Editing a minibinder against bacterial arsenate reductase

The target is a bacterial arsenate reductase.

Target sequence: MPLTVTLYHNNRCSKSRAALSLLQVRGVKTKVVDYLHSPPSFDELQSIFEKLGAESPRVMMRVKDDLYCELGLDNPDLSNDDLLRAVAEHPKLLERPIVVSGDKAAIGRPLENIEALL

Starting binder sequence: SLYDYYKEAMEEAMKQDPPVSPAGYKEYGVKPNKEIYEILDDIRDKADKKIEEAYDYLEEGNYKKLEKSFNEYKKINKEHWELIFEIRKQQ

Co-folded model of the target and the binder:
Amino acid sequence: MPLTVTLYHNNRCSKSRAALSLLQVRGVKTKVVDYLHSPPSFDELQSIFEKLGAESPRVMMRVKDDLYCELGLDNPDLSNDDLLRAVAEHPKLLERPIVVSGDKAAIGRPLENIEALL
Amino acid sequence: SLYDYYKEAMEEAMKQDPPVSPAGYKEYGVKPNKEIYEILDDIRDKADKKIEEAYDYLEEGNYKKLEKSFNEYKKINKEHWELIFEIRKQQ
């Protein structure tokens, strides 16, 4: 069991609150990052992306959000770095919840993804 | 203050949010079903969008738009609860 997991958290999001509750009930030591007020850097976002093992940073982005559309982020010509930089500049674009445990990460949509990481 | 009033009202309302996990749905009598969970997730996402908008307006001091978004959030929350109970009734 990892010593401490990191939860990228927005308390205004019901699934993010459910993820925190799950970690607390399971007794998992958790570092809670309020990413709207303590925005992750580009390097931190790149690390999360790598730990997710996904093909596109879009999996960690709120692609249905009005800001995503306003910024034209659905453009297929944008690079992975372009997308991660957009999230660094606009932290509200970060999908939540995200849990990082060691060299792995999971997006809690569905919430079971977080349980599989534990 | 109006800020404190709205912030507290919104936080209290969020305590009454429907469940969003399979364990929570099971507690309210919803049998496991991936398609049903997707429907419930969609309505939940809409509710979360409205409360997030209300918080943005709270920080801007735009209480007129806050009330509009917050009222829509409460309406969607009610619809989410109603859907949970309707699904239970039909199972």

All structures and changes in binding described here were predicted by computation, and none was measured.

The first candidate carried Tyr37Phe, in the binder's third helix, where the tyrosine had no lasting contact with the target. The call for this edit was that predicted binding stayed flat. Phenylalanine made no lasting contact either, so the missing hydroxyl probably mattered little. The starting design remained the current lead.

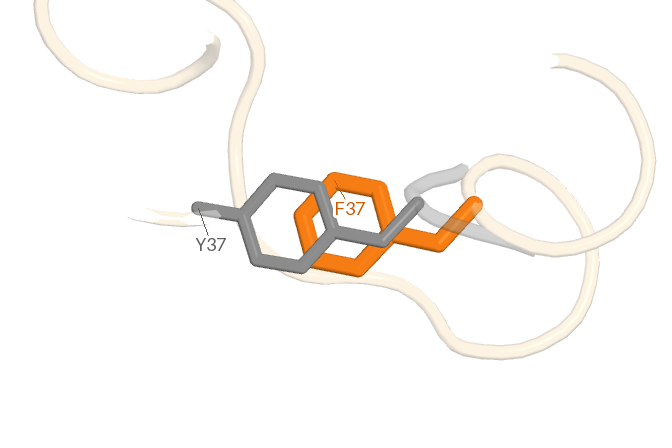
Tyr37Phe, with the old side chain in gray and the new one in orange; target residues, blue in these close-ups, are too distant to appear here. Here and below, any dashes link polar atoms that lie close in one sampled model; some don't hold up in repeat predictions, and the text doesn't count them.

Asn33Asp changed a binder loop residue that also did not engage the target. In the model, it seemed to leave affinity intact. The aspartate found no partner for its new charge, and the edit was not kept.

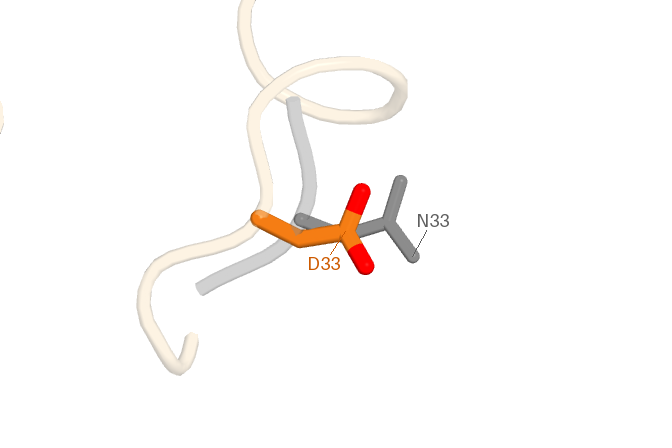
Asn33Asp, with no target residue near enough to be drawn.

Asp17Leu replaced a loop aspartate that formed a salt bridge with the target's Arg17. Built from the current lead, this variant was predicted to be the weaker binder and was dropped. Leucine rested against the target's Ser14 instead, while the binder's Met14 and Arg44 lost their contacts. A nonpolar touch apparently could not make up for the charge pair.

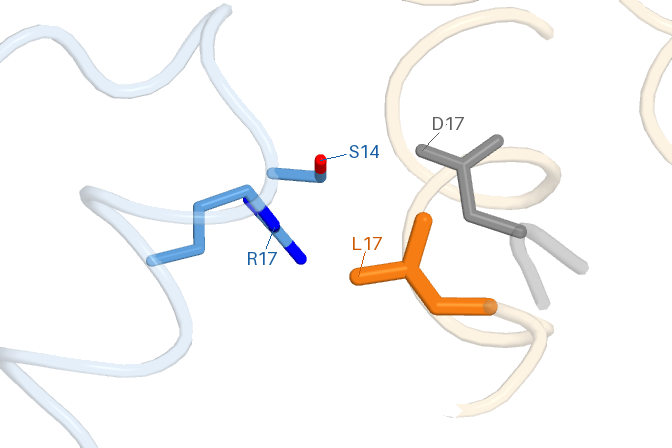
Asp17Leu, with the target's Ser14 and Arg17.

The next candidate combined Val20Trp + Arg44Val + Tyr55Glu. The binder's loop residue Val20 had packed against the target's Ser14 and Lys15. In the third helix, Arg44 had hydrogen-bonded to Ser14, and Tyr55 had lain against the target's Arg12. The call was a steep fall in predicted binding. The model could not place the variant reliably, and no single edit could be blamed. All three were discarded.

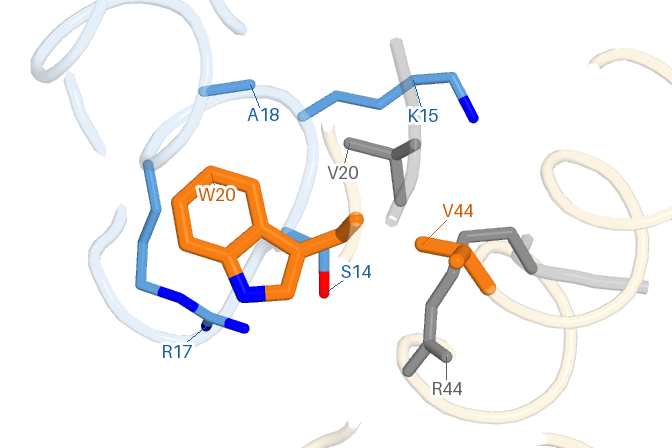
Val20Trp and Arg44Val, with the target's Ser14, Lys15, Arg17 and Ala18.

Ser21Pro altered the loop just before the binder's second helix, where serine only grazed the target's Leu111. The edit seemed to enhance computed affinity, and this candidate became the current lead. Proline had no steady contact itself, but the binder's Val20 now reached the target's Ala18, and its Asp45 gained a salt bridge to the target's Lys15, although Arg44 let go of Ser14. Proline restricts the backbone and may have helped by repositioning the loop.

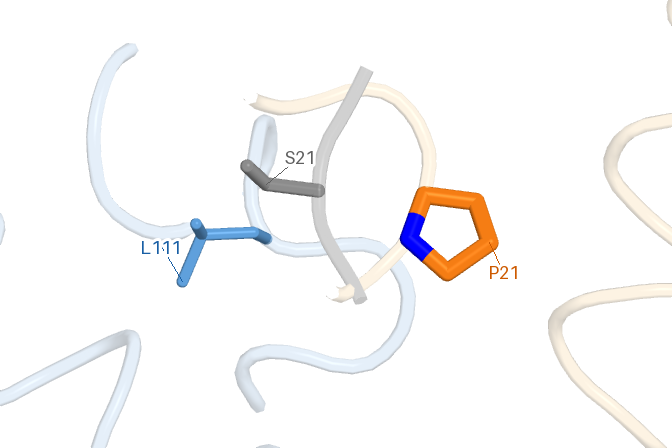
Ser21Pro, with the target's Leu111.

Val20Tyr + Asp48Leu + Tyr55Asp came next. The valine had packed against the target's Ser14, Lys15 and Ala18, and the tyrosine against its Arg12. The binder's Asp48, in the third helix, had touched the target's Cys13 and hydrogen-bonded to both the backbone and side chain of Ser14. This variant was predicted to bind far more weakly than the current lead and was set aside. No trustworthy pose emerged. Crowding at position 20 and lost hydrogen bonds at 48 were plausible causes, but the edits could not be separated.

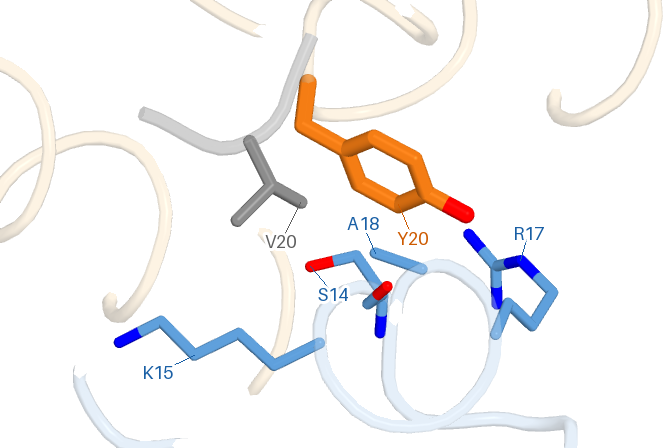
Val20Tyr, with the variant laid onto the earlier design's pose beside the target's Ser14, Lys15, Arg17 and Ala18.

Val20Ser changed that same valine alone, where it sat against the target's Ser14, Lys15 and Ala18. Here the call was that predicted binding went down. Serine hydrogen-bonded to the backbone of Ser14 but gave up the packing, which suggested that filling this spot was worth more than a polar bond. Valine stayed.

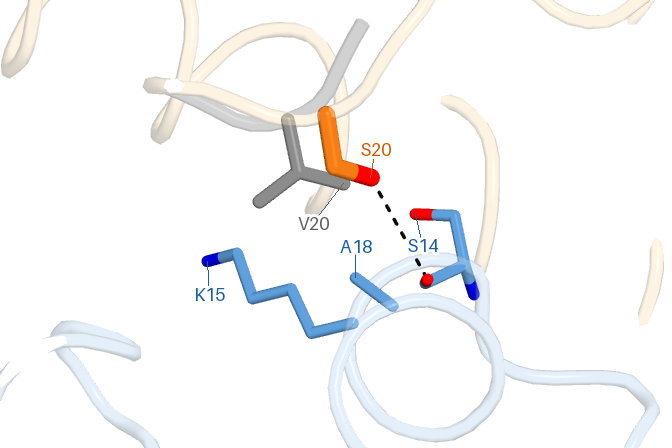
Val20Ser, with the target's Ser14, Lys15 and Ala18.

Asp41Glu lengthened a third-helix side chain that formed a salt bridge with the target's Lys15. The edit seemed to diminish modelled affinity and was not kept. Glutamate made a backbone hydrogen bond to Lys15 and touched the target's Pro110, but the salt bridge was gone and its charge lay near the target's Glu112. The extra methylene probably carried the acid from attraction into repulsion.

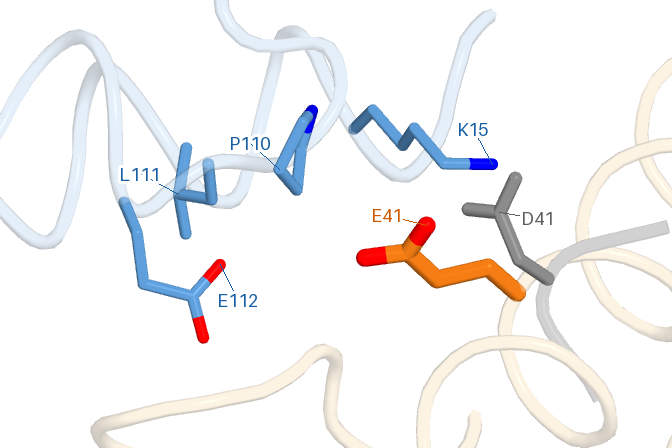
Asp41Glu, with the target's Lys15, Pro110, Leu111 and Glu112.

Ala23Leu enlarged a residue in the binder's second helix that had no steady target contact. Against the current lead, this variant was the stronger predicted binder, and it took over. Leucine settled against the target's Ala18, Leu22 and Leu111, and the binder's Pro22 also reached Leu111. Covering this hydrophobic patch likely outweighed a cost elsewhere, as the binder's Glu52 lost its salt bridge to the target's Arg96 and came near the like-charged Asp65.

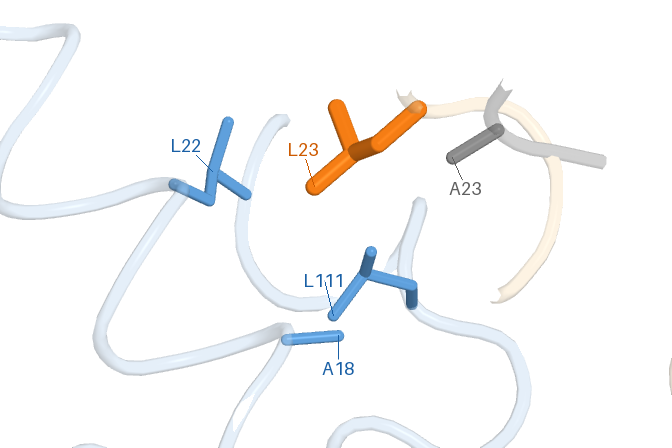
Ala23Leu, with the target's Ala18, Leu22 and Leu111.

Lys31Glu reversed the charge of a binder loop residue with no lasting hold on the target. The call was a drop in predicted binding, so lysine stayed. Glutamate had no steady partner either, and the contacts did not explain the result.

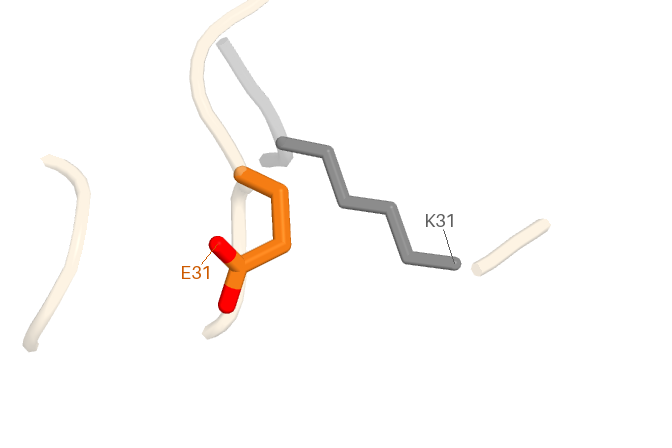
Lys31Glu, with no target residue close enough to be drawn.

Another candidate joined Pro22Phe + Pro32Val + Tyr37Phe. The binder's Pro22, in the second helix, had packed against the target's Leu111 and Glu112, while Pro32 in the loop and Tyr37 had no steady partners. Together the edits seemed to leave predicted affinity intact, and none was carried forward. Phe22 kept the proline's partners, Val32 made no lasting contact, and Phe37 reached the target's Pro110. The binder's Leu23, however, left its hydrophobic patch, so gains and losses may have cancelled.

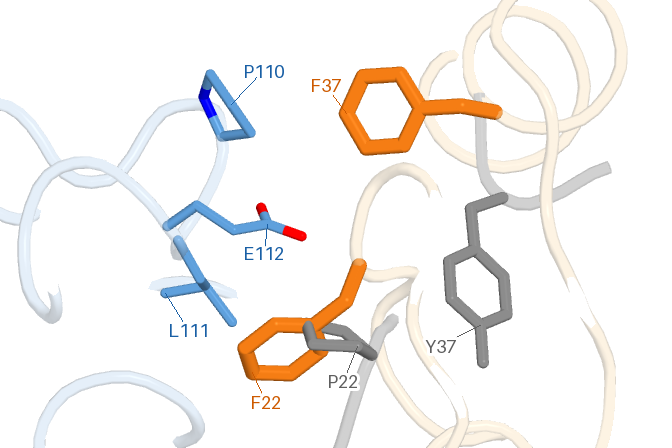
Pro22Phe and Tyr37Phe, with the target's Pro110, Leu111 and Glu112.

Val20Ser was then tried with Leu23 in place, the valine still lying against the target's Ser14, Lys15 and Ala18. This variant was predicted to be a much weaker binder than the current lead and was dropped. Serine only brushed Ser14 and Ala18, and the binder's Leu23 lost Ala18 as well. Valine may thus have supported its neighbor's packing besides providing its own.

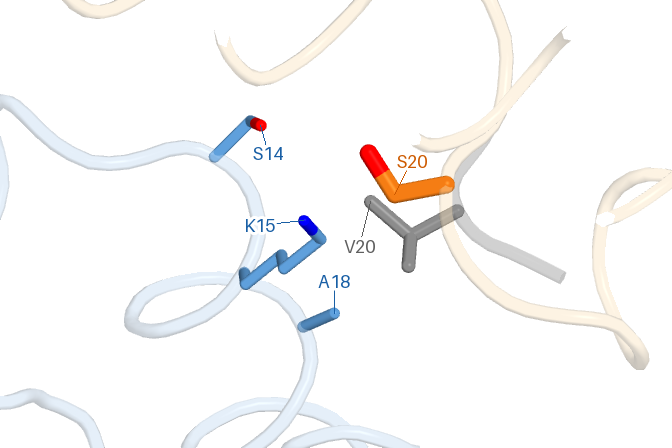
Val20Ser, with the target's Ser14, Lys15 and Ala18.

Leu23Asn put an amide in place of the leucine that covered the target's Ala18, Leu22 and Leu111. The call was that predicted binding went sharply down, and leucine stayed. Asparagine held no steady contact, and the binder's Val20 slipped off the target's Lys15. Since asparagine is close to leucine in size, the patch appeared to need nonpolar character as well as bulk.

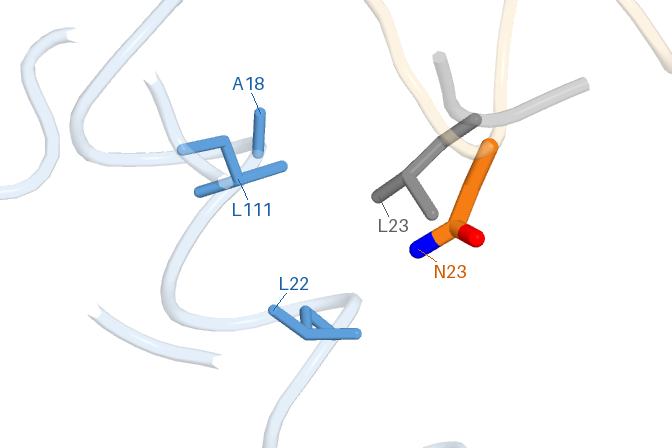
Leu23Asn, with the target's Ala18, Leu22 and Leu111.

Asp48Gln replaced the aspartate that touched the target's Cys13 and bonded to the backbone and hydroxyl of Ser14. It seemed to diminish computed affinity greatly and was rejected. Glutamine still touched Cys13 and bonded to the backbones of the target's Arg12 and Ser14, but it missed the hydroxyl. A short, charged carboxylate probably fitted these hydrogen-bond donors better than a longer, neutral amide.

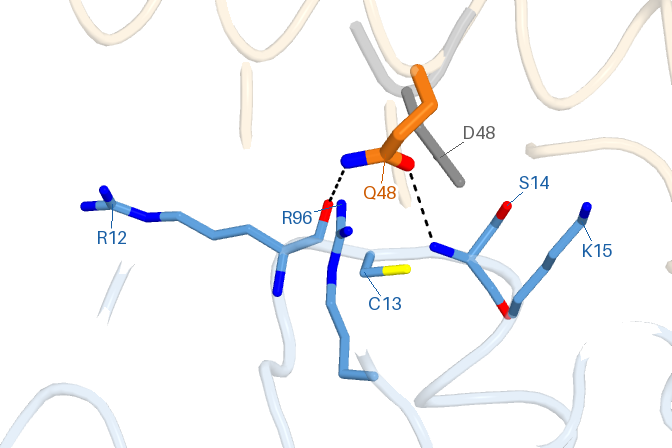
Asp48Gln, with the target's Arg12, Cys13, Ser14, Lys15 and Arg96.

Met14Asp changed a methionine in the binder's first helix that by now lay against the target's Arg12. Relative to the current lead, this variant was predicted to bind far more weakly, and it went no further. Aspartate formed a salt bridge with the target's Arg17, but the Arg12 contact vanished, and the binder's Val20 and Leu23 both lost packing. The new charge pair apparently came at the expense of the surrounding fit.

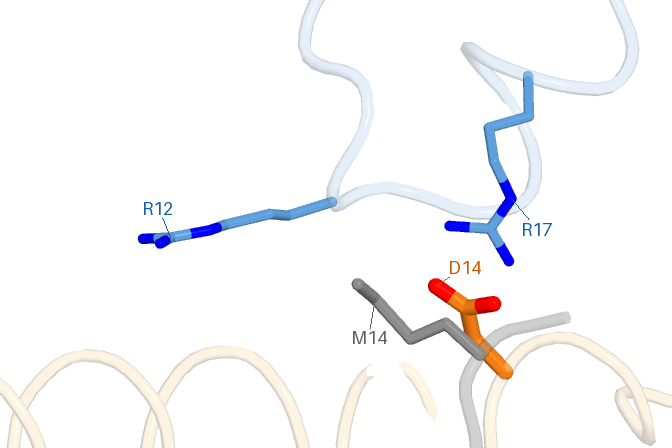
Met14Asp, with the target's Arg12 and Arg17.

Glu52Met removed a third-helix acid that paired with the target's Arg62 while sitting near its Asp65. The call was a large decline in predicted binding, so glutamate stayed. Methionine leaned on the target's Arg12, and the binder's Asp56 gained a salt bridge to the target's Lys92. The lost pairing with Arg62 likely mattered more than these gains or any relief from repulsion.

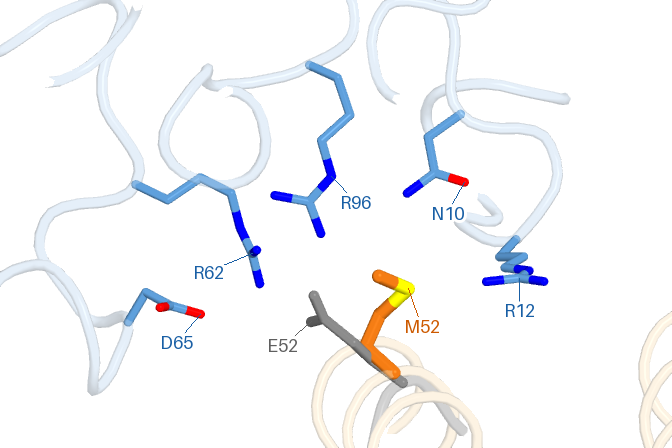
Glu52Met, with the target's Asn10, Arg12, Arg62, Asp65 and Arg96.

Met14Trp put a large, rigid ring in place of the methionine beside the target's Arg12. In the model, it seemed to diminish affinity severely and was not kept. No reliable pose remained to inspect. Taken with the aspartate result, this suggested that the position suited a flexible, nonpolar side chain of moderate size.

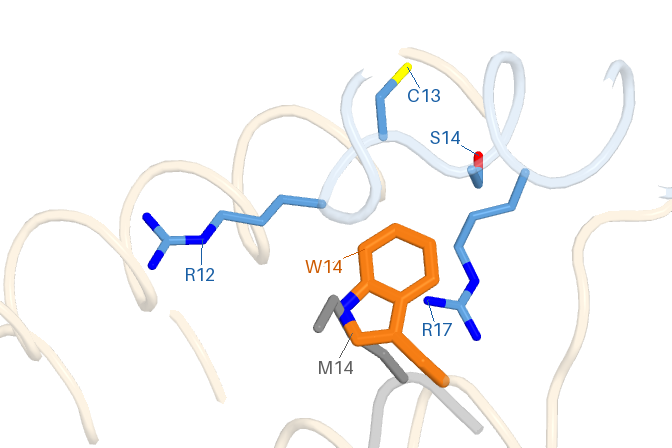
Met14Trp, with the target's Arg12, Cys13, Ser14 and Arg17.

Pro21Gly + Pro22Phe + Ser69Ala changed three binder residues. Pro21 had skimmed the target's Leu111, Pro22 had packed against Leu111 and Glu112, and Ser69, in the fourth helix, had no steady partner. This variant was the stronger predicted binder and became the current lead. Gly21 still only skimmed Leu111 and Ala69 made no lasting contact, but Phe22 spread across the target's Leu22, Leu111, Glu112 and Glu115. The binder's Leu23 traded the target's Ala18 and Leu111 for Val25. Glycine may have freed the ring to settle, since Pro22Phe had brought no net gain in a combination that retained Pro21, but no variant isolated any of these edits.

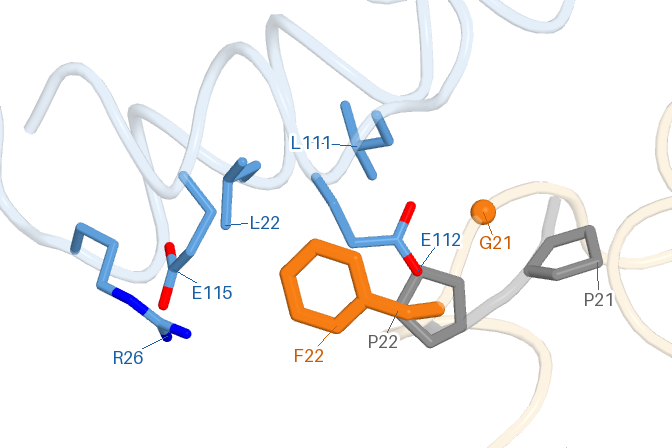
Pro22Phe and Pro21Gly, with the target's Leu22, Arg26, Leu111, Glu112 and Glu115.

Asp45Ser replaced a third-helix aspartate that formed salt bridges with the target's Lys15 and Arg109. The call was that predicted binding fell steeply, and aspartate stayed. Serine kept only a hydrogen bond to Lys15, probably a poor substitute for a negative charge between basic residues.

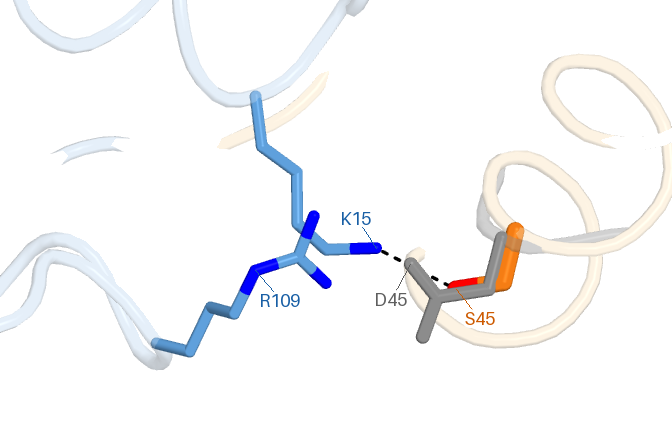
Asp45Ser, with the target's Lys15 and Arg109.

The best design overall carried Ser21Gly + Pro22Phe + Ala23Leu + Ser69Ala relative to the start, with position 21 having passed through proline. It was predicted to bind far better than the starting design, and its interface was modelled with confidence.

Final binder sequence: SLYDYYKEAMEEAMKQDPPVGFLGYKEYGVKPNKEIYEILDDIRDKADKKIEEAYDYLEEGNYKKLEKAFNEYKKINKEHWELIFEIRKQQ

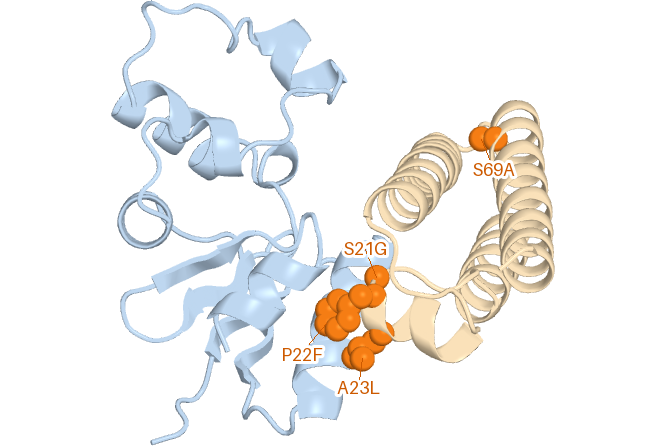
The whole final complex, with the target in pale blue, the binder in pale orange and the side chains that differ from the start as orange spheres.

For this target, the predictions favored well-placed acids facing its basic and polar residues. The binder's Asp17 paired with the target's Arg17, Asp45 with Lys15 and Arg109, and Glu52 with Arg62, while Asp48 hydrogen-bonded to Ser14. Neutral replacements at each lowered predicted binding. At binder position 41, beside the target's Lys15, the short aspartate was preferred to a glutamate that approached Glu112.

The predictions also favored nonpolar packing of the right size: the binder's Met14 against the target's Arg12, Val20 against Ser14 and Lys15, and Leu23 on the hydrophobic surface around the target's Leu22. Phe22 extended that coverage across the target's Leu111, Glu112 and Glu115, though it helped only as part of the combination with Gly21 and Ala69. The binder's Tyr55 also lay against Arg12 but was never tested alone. The changes to avoid, by these predictions, were polar side chains at binder positions 14, 20 and 23, tryptophan at 14, glutamate at 31, and possibly large rings at 20, which appeared only in combinations. A new hydrogen bond or salt bridge did not pay in the model when it displaced good packing.